# Shaping a minibinder against CoA pyrophosphatase

The target is CoA pyrophosphatase from Saccharobesus litoralis, possibly just one domain of it: MNIKKPFIRSPKSYLYCNPTLSKIANRLKSNIVLSQTTGQRFDFAKHQLKQSAVSVLIELAHNKQANVILTQRQHSLRSHPGQFSFPGGKFDELVDQSLAQTASRETKEEIGLEVTPETAIKINTFYTLSGYKIEPYVNFITPPYQTKINTDEVHQIIKVPLAYLCQPWQFTKIRIKKNNARLTVYAFSYQGALVWGATAGILVDLASRLSNNPTGFIQAIPEF

The starting design is a minibinder of 63 residues: MSFKNLNLSKKERIALFFFFKIRKYLSFEEKMEVTQIFAKKTKNPEFTRLVKRVLFKDSEVYN

In silico complex, binder last:
Amino acid sequence: MNIKKPFIRSPKSYLYCNPTLSKIANRLKSNIVLSQTTGQRFDFAKHQLKQSAVSVLIELAHNKQANVILTQRQHSLRSHPGQFSFPGGKFDELVDQSLAQTASRETKEEIGLEVTPETAIKINTFYTLSGYKIEPYVNFITPPYQTKINTDEVHQIIKVPLAYLCQPWQFTKIRIKKNNARLTVYAFSYQGALVWGATAGILVDLASRLSNNPTGFIQAIPEF
Amino acid sequence: MSFKNLNLSKKERIALFFFFKIRKYLSFEEKMEVTQIFAKKTKNPEFTRLVKRVLFKDSEVYN
């Protein structure tokens, strides 16, 4: 792969139209290609990070369109009201035996979906400025299924097409210096929903793994 | 935070929202650096003014 110099491809050359679940799963299991290109690292983060996990739910709809499921937090919540994120939450040492179980438990609680922690595909760990360590676990779902939204915590779910996320120009990259390190933050919007921070960063990792040129995907994301 | 009816690009609105959300994790010096860097990235003085307003408390800005 010839990716050492900046290379801006046509928007259509990064488009992942209608990928199969097996193709998605195979790309996500490759550790070598993705470990160094997409993680938002909070290098020298202090010990005492709050452990958390999220479910990256990939739906393969009947017409072979793949979607990622996000939740919007209820507007009445004290923290991050109305924000879009994956189902997930903090590790509960009283009930969770692993972070994969945390993601599964929170997904059932928030939107009523059962996911199997043992078959989840772990992708890059993310760190937040608020002191969280986030472990993302990818699971697949196929219609028909029923959601049961916990309206105390979740206002709605949205489905973002995977093909949309596989277009690097849909994201914006913002870089700042923090504690003598470079902090890279991603954002995108979809149909009026602004997604940013760790949620957007996890989706950049996901999309880059699925592209034909993961490093080129990251390089093609517009920097502001 | 509402930036509606302002002459801002999509990228400028995203950046302002991000700076607002992370402002409490930035030192004064880091806020100054962000302001300087992003003022150079745009020719829109409205954006630069809003970056300062978003990142600094009223007492920090009002001098």

The site is built largely from the target's strands, which present greasy side chains such as Ile174, Ile176, Val185, Leu194 and Trp196, along with the positively charged Lys177 and Lys178. The target's tail ends in Phe224. The binder lays its first helix across the greasy surface, brings its second helix to the lysines, and reaches Phe224 from all three helices.

Every structure and binding outcome here is computed rather than measured. Each variant makes one swap in the working design, meaning the best binder found so far.

## The strands and their charged edge

What is the expected affinity change for p.Phe18Leu, in the binder's first helix? An increase. Phe18 rests against the target's Ile174, Val185 and Trp196, and leucine keeps those partners while adding Ala187. Nearby, binder Ile14 now meets target Thr172, binder Phe19 meets target Ile174, and binder Leu26 meets target Ile176. A smaller, branched side chain probably lets the helix settle more snugly than a rigid ring does. Leu18 joins the working design.

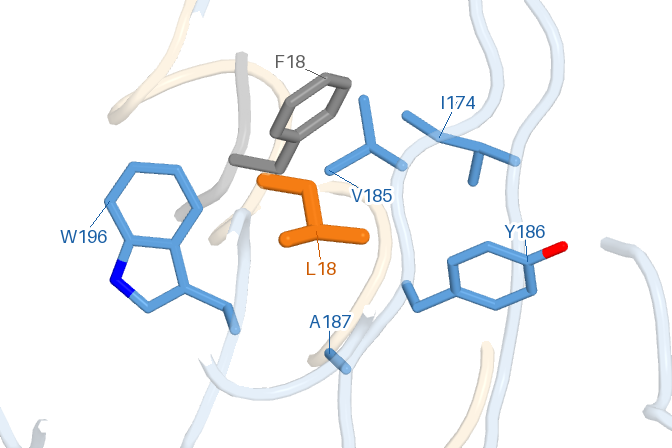
The p.Phe18Leu swap, with the old side chain in gray, the new one in orange, and target Ile174, Val185, Ala187 and Trp196 in blue. In every panel, a dashed line is a polar contact in that particular model; only those that persist from model to model count as bonds in the text.

Does p.Glu30Gln, in the second helix, leave binding better or worse than in the working design? Far worse, by prediction. Glu30 lies against target Lys178, forms a salt bridge with it, and hydrogen-bonds to the backbone of target Asn179. With glutamine, the binder cannot be placed reliably on the target. Glutamine has nearly the same shape but is neutral, which suggests that the negative charge is what matters. Glu30 stays.

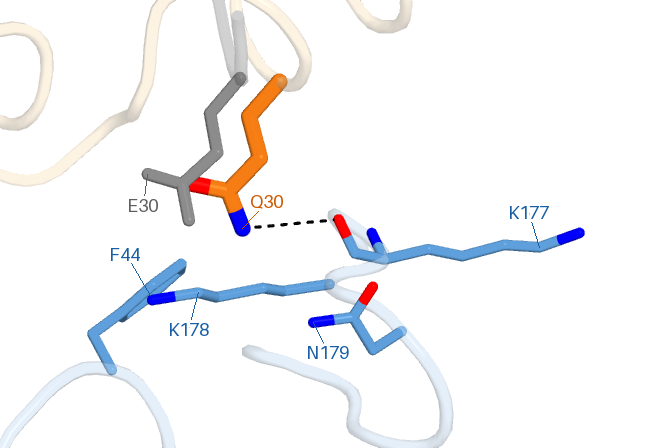
The p.Glu30Gln swap beside target Lys177, Lys178 and Asn179.

Should you expect p.Ile14Ser, in the first helix, to leave binding intact or change it? Predicted binding changes greatly for the worse. Ile14 sits one turn from binder Leu18 and leans on target Thr172. The serine variant has no trustworthy modelled arrangement, so its contacts cannot be read. A small polar side chain presumably fails to cover the surface that isoleucine buries, and the swap is dropped.

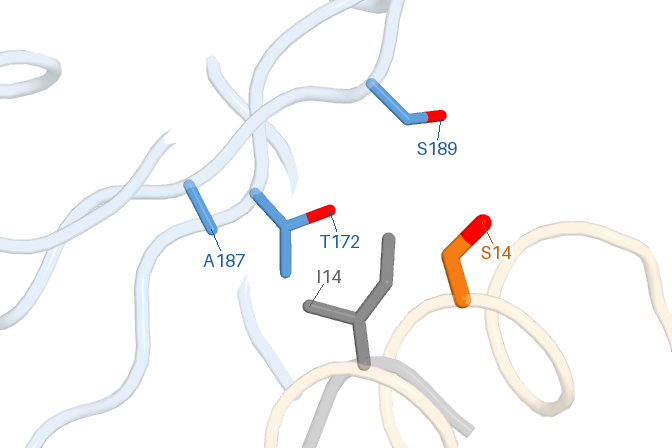
The p.Ile14Ser swap with target Thr172, Ala187 and Ser189.

## Around the target's Phe224 and Trp196

Does p.Glu12Asn, early in the first helix, improve binding? No, it is a predicted regression. Glu12 lies along target Phe224, whereas the shorter asparagine only grazes the ring, perhaps for lack of reach. Binder Phe19 and Ile37 pick up contact with Phe224, but binder Lys11 loses it. The binder's Tyr25 and Glu30 also lose their packing against target Ser130 and Lys178, respectively. The working design keeps Glu12.

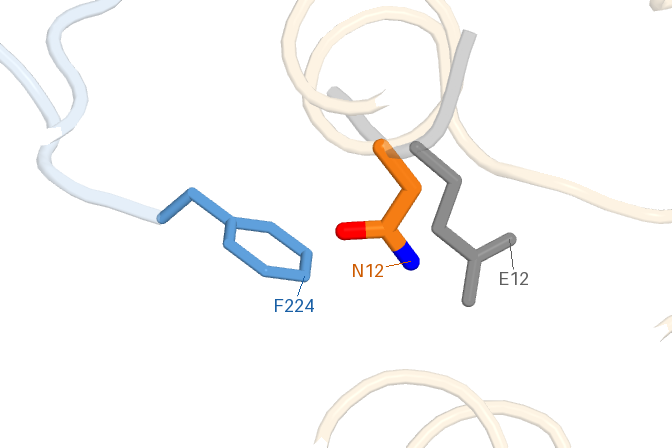
The p.Glu12Asn swap next to target Phe224.

True or false: the p.Phe17His variant binds less tightly than the working design. True, as modelled. From the first helix, Phe17 spans the target's Leu194 and Trp196, while histidine holds only Leu194. Binder Ile22 gains contact with Trp196, but the binder's Glu12, Ile14 and Leu18 lose target Phe224, Thr172 and Ala187, respectively. A smaller, more polar ring seems a poorer cover for this greasy patch, so Phe17 remains.

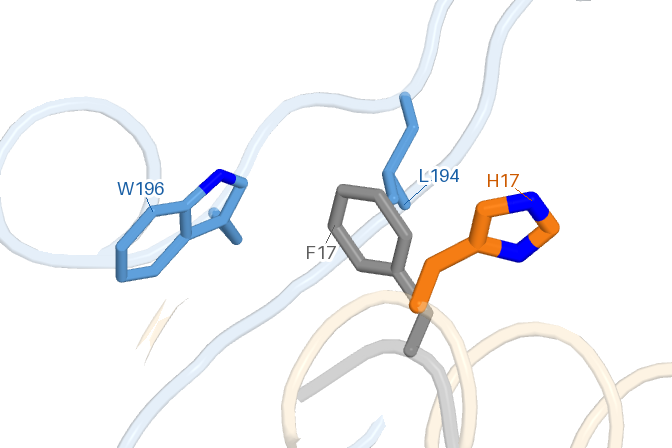
The p.Phe17His swap with target Leu194 and Trp196.

How is affinity expected to move with p.Leu18Tyr? It falls sharply. Tyrosine touches target Ile174, Val185 and Trp196, as the original phenylalanine does, but gives up Ala187. The contacts that arrive with leucine at binder positions 14, 19 and 26 disappear too. Binder Ile14 moves to target Ala187 and Leu194, and binder Lys10 hydrogen-bonds to target Ser189, without making up the loss. The ring probably props the helix out of place, and its hydroxyl may be costly to bury. Leu18 stays.

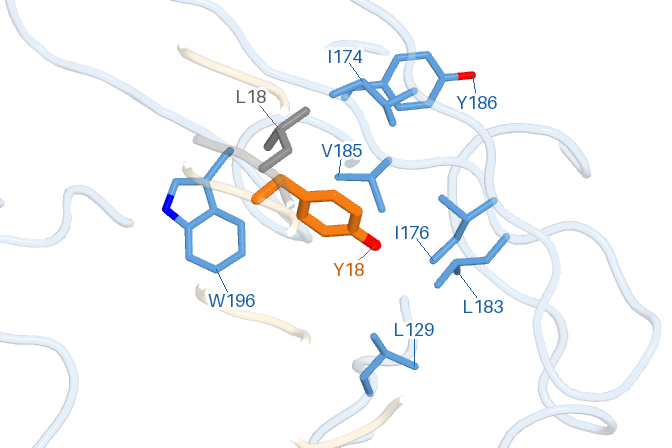
The p.Leu18Tyr swap among target Ile174, Ile176, Val185 and Trp196.

Is binding better or worse with p.Phe47His, in the third helix? Worse, the prediction says. Phe47 rests against target Phe224, ring to ring, whereas histidine finds no lasting partner on the target. Binder Phe19 reaches Phe224 instead, but in the second helix Glu33 loses target Lys177 and Phe38 loses target Ile174 and Ile176. Phe47 may therefore both cover the target's tail and brace the neighbouring helix. It is retained.

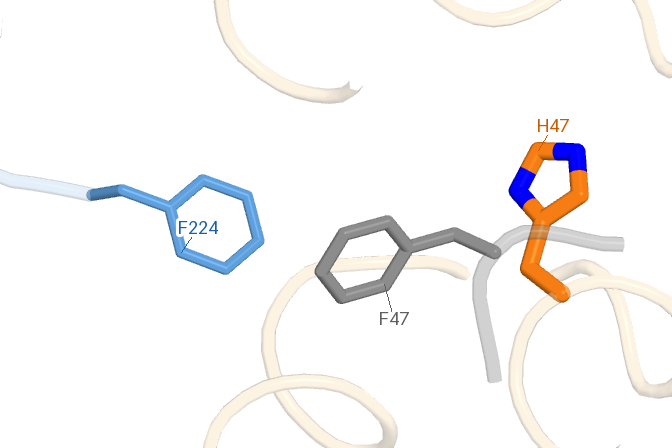
The p.Phe47His swap and target Phe224.

Would p.Leu18Trp preserve binding or alter it? Computed binding becomes much worse. Tryptophan keeps leucine's contacts with target Ile174, Val185 and Trp196, loses Ala187, and extends to Ile176, Leu183 and Thr184. The binder shifts, however, and its Ile14, Phe19 and Glu33 come away from target Thr172, Ile174 and Lys177, respectively. A bulky residue can apparently widen its own reach while spoiling the fit around it. The swap is set aside.

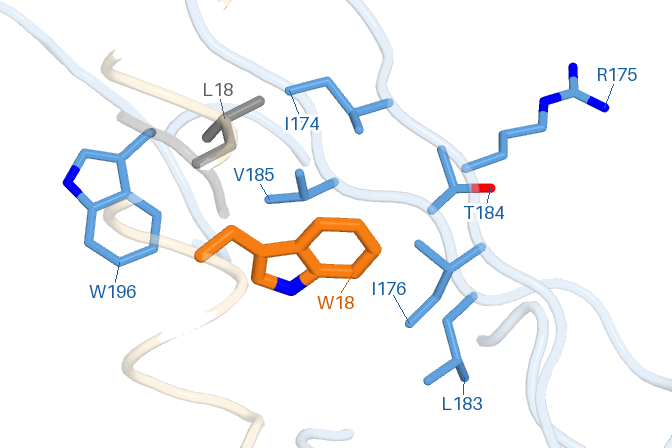
The p.Leu18Trp swap among target Ile174, Ile176, Leu183, Thr184, Val185 and Trp196.

Is p.Lys41Gln, in the second helix, an improvement? No, predicted binding declines. In the working design, Lys41 lies against target Phe224. Glutamine only brushes that ring, and binder Phe38 loses its contact with target Ile174. Lysine carries a long hydrocarbon stem beneath its charge, and both can suit an aromatic neighbour, which may be why a shorter, neutral amide does less well. Lys41 stays.

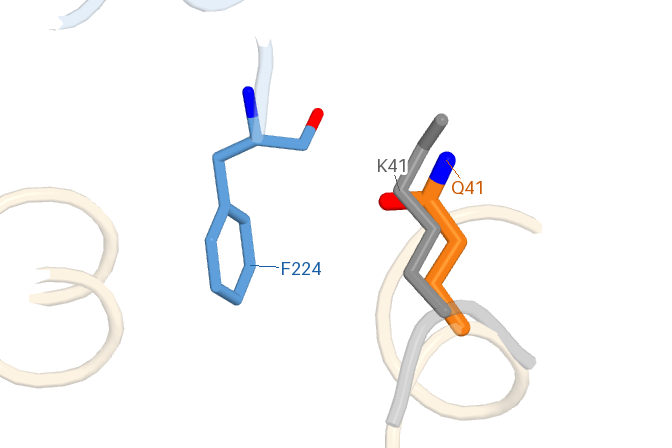
The p.Lys41Gln swap beside target Phe224.

True or false: p.Lys11Val, in the first helix, loosens the binder's hold. True, it is predicted to bind less tightly. Valine touches target Phe224 just as lysine does, so that contact does not explain the result. The losses lie farther along the helix, where binder Ile14, Leu18 and Phe19 part from target Thr172, Ala187 and Ile174, respectively. Valine branches close to the backbone and is less at home in a helix, so it may disturb how this one sits. Lys11 is kept.

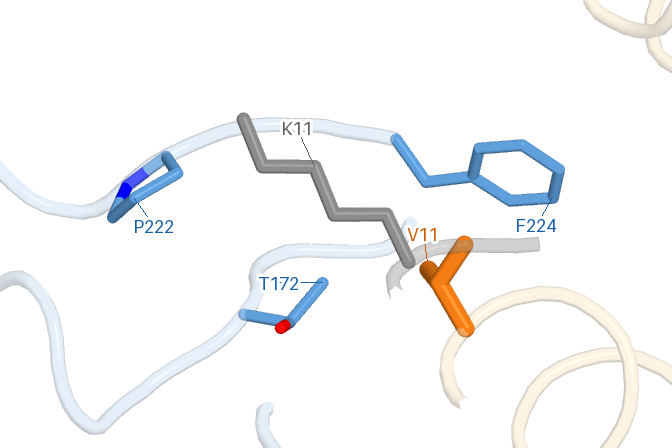
The p.Lys11Val swap with target Thr172, Pro222 and Phe224.

What should happen to affinity with p.Thr42Phe, in the second helix? A large decrease is predicted. Thr42 hardly reaches target Phe224, and phenylalanine does make proper contact with it. Meanwhile, binder Leu18 loses target Val185 and binder Phe38 loses target Ile176. The added ring seems to gain its place at the tail by compromising the fit on the strands. The working design keeps Thr42.

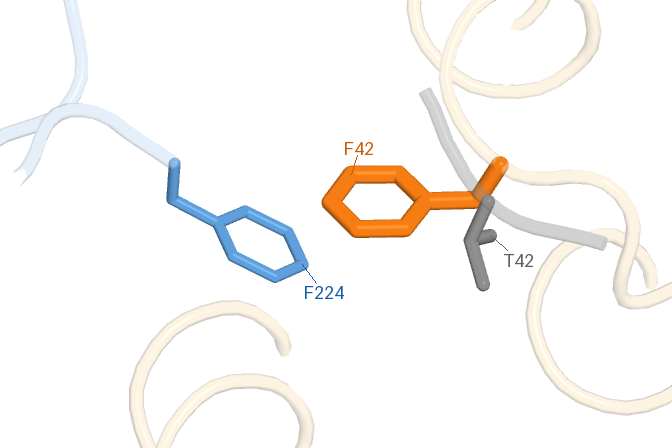
The p.Thr42Phe swap next to target Phe224.

## The rim and centre of the strand surface

Does p.Lys10Met, in the first helix, make for better or worse binding? Worse, as computed. Lys10 hydrogen-bonds to target Ser189 in the starting design but only skims it in the working design. Methionine makes no consistent contact with the target, and binder Ile14 loses target Thr172. A charged residue may be more comfortable at this rim, though such faint contacts explain little. Lys10 remains.

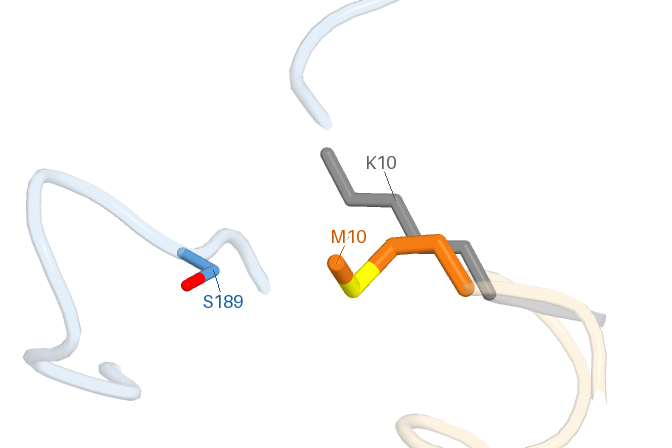
The p.Lys10Met swap near target Ser189.

Should binding stay the same or change with p.Leu18Gly? Expect a large change for the worse. Glycine removes the side chain that fits among target Ile174, Val185, Ala187 and Trp196, and no dependable bound arrangement emerges. It probably leaves a hollow and makes the helix more flexible. Taken with the aromatic variants, this suggests that position 18 needs a nonpolar side chain of intermediate size. Leucine keeps its place.

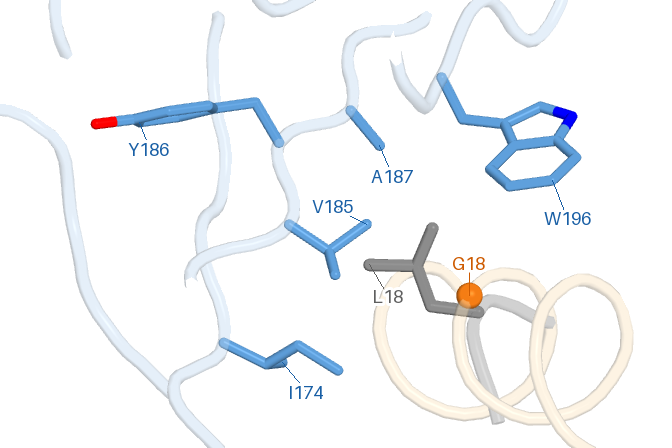
The p.Leu18Gly variant laid onto the earlier design's pose, with target Ile174, Val185, Ala187 and Trp196.

## The target's stretch from Ile174 to Asn179

Does p.Glu30Gly represent a gain in binding? No, it is a severe predicted regression. Glycine can supply neither the salt bridge to target Lys178 nor a side chain to reach the backbone of target Asn179, and the binder's position becomes uncertain. Glycine may also weaken the second helix, but since glutamine fares badly too, the missing carboxylate is the simplest shared explanation. Glu30 is retained.

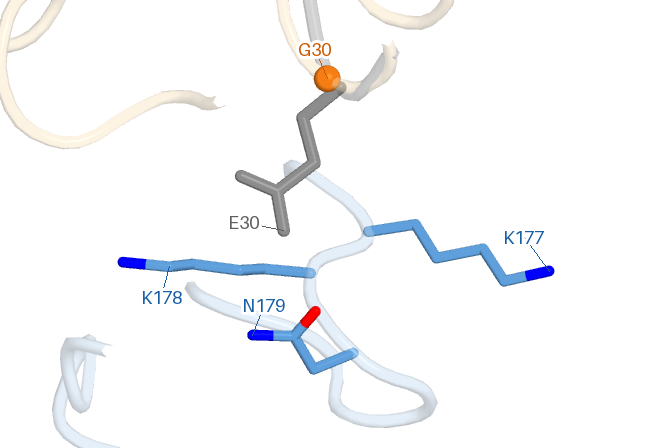
The p.Glu30Gly swap with target Lys177, Lys178 and Asn179.

True or false: the variant with p.Val34Thr, in the second helix, binds less tightly than the working design. False; it is predicted to bind more tightly. Threonine has much the same shape as valine, with a hydroxyl in place of one methyl group. It preserves valine's contact with target Ile176 and adds a hydrogen bond to the backbone of target Lys177, a plausible source of the gain.

Farther away, binder Lys11 gains hydrogen bonds to the backbone of target Trp169, Gln170 and Phe171, which may also contribute. Binder Phe38 gives up target Ile174 and Ile176, and binder Lys41 leaves target Phe224. Thr34 joins Leu18 in the working design.

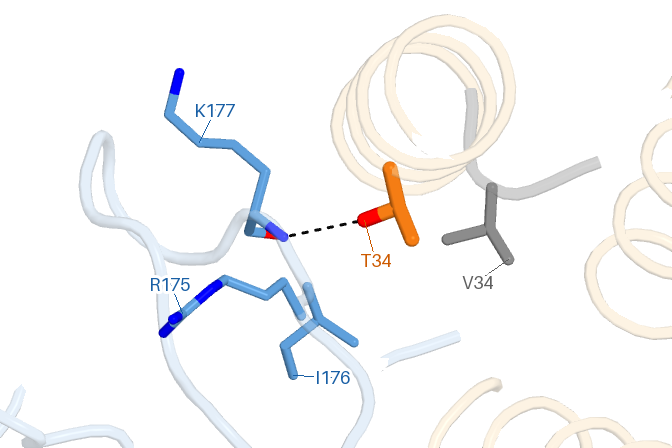
The p.Val34Thr swap beside target Arg175, Ile176 and Lys177.

What affinity change is expected from p.Phe19Leu, in the first helix? A decrease. Both side chains touch target Ile174, and the variant even brings binder Phe38 onto Ile174 and binder Phe47 onto target Phe224. The contacts therefore do not account for the decline. The larger ring may fill this space better, but that is conjecture. Phe19 stays.

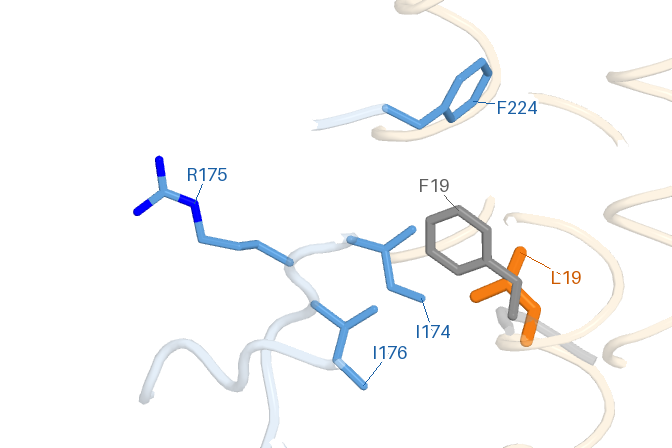
The p.Phe19Leu swap with target Ile174, Arg175, Ile176 and Phe224.

## The interface as a whole

The best design carries p.Phe18Leu and p.Val34Thr. It is predicted to bind far better than the starting design, and its interface is modelled with confidence.

Its sequence is: MSFKNLNLSKKERIALFLFFKIRKYLSFEEKMETTQIFAKKTKNPEFTRLVKRVLFKDSEVYN

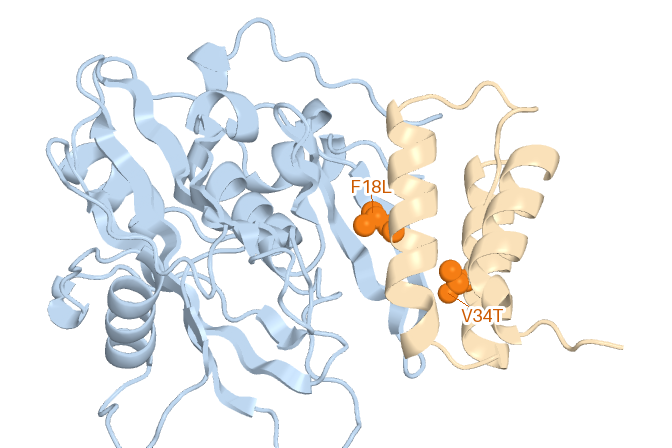
The final complex, with the target in pale blue, the binder in pale orange, and the side chains that differ from the start as orange spheres.

What does this target want from a binder? The predictions favor a first helix whose nonpolar face fits the strands closely. At its centre, leucine at position 18 sits among target Ile174, Val185, Tyr186, Ala187 and Trp196. Around it, they favor isoleucine at 14 against target Thr172, phenylalanine at 17 over target Leu194 and Trp196, and phenylalanine at 19 beside target Ile174.

On the second helix, the predictions favor well-placed polar groups: a negatively charged glutamate at 30 for target Lys178 and the Asn179 backbone, and a threonine at 34 that touches target Ile176 while bonding to the Lys177 backbone. Toward the target's tail and the rim, they prefer the binder's long, charged Lys10, Lys11, Glu12 and Lys41, and its aromatic Phe47, to the replacements tried.

The modelled results argue against aromatic rings or glycine at binder position 18, removing the charge at 30, a small polar residue at 14, histidine at 17 or 47, and a bulky ring at 42. Above all, they favor side chains that let their neighbours stay seated on the strands, even over larger ones that touch more of the target themselves.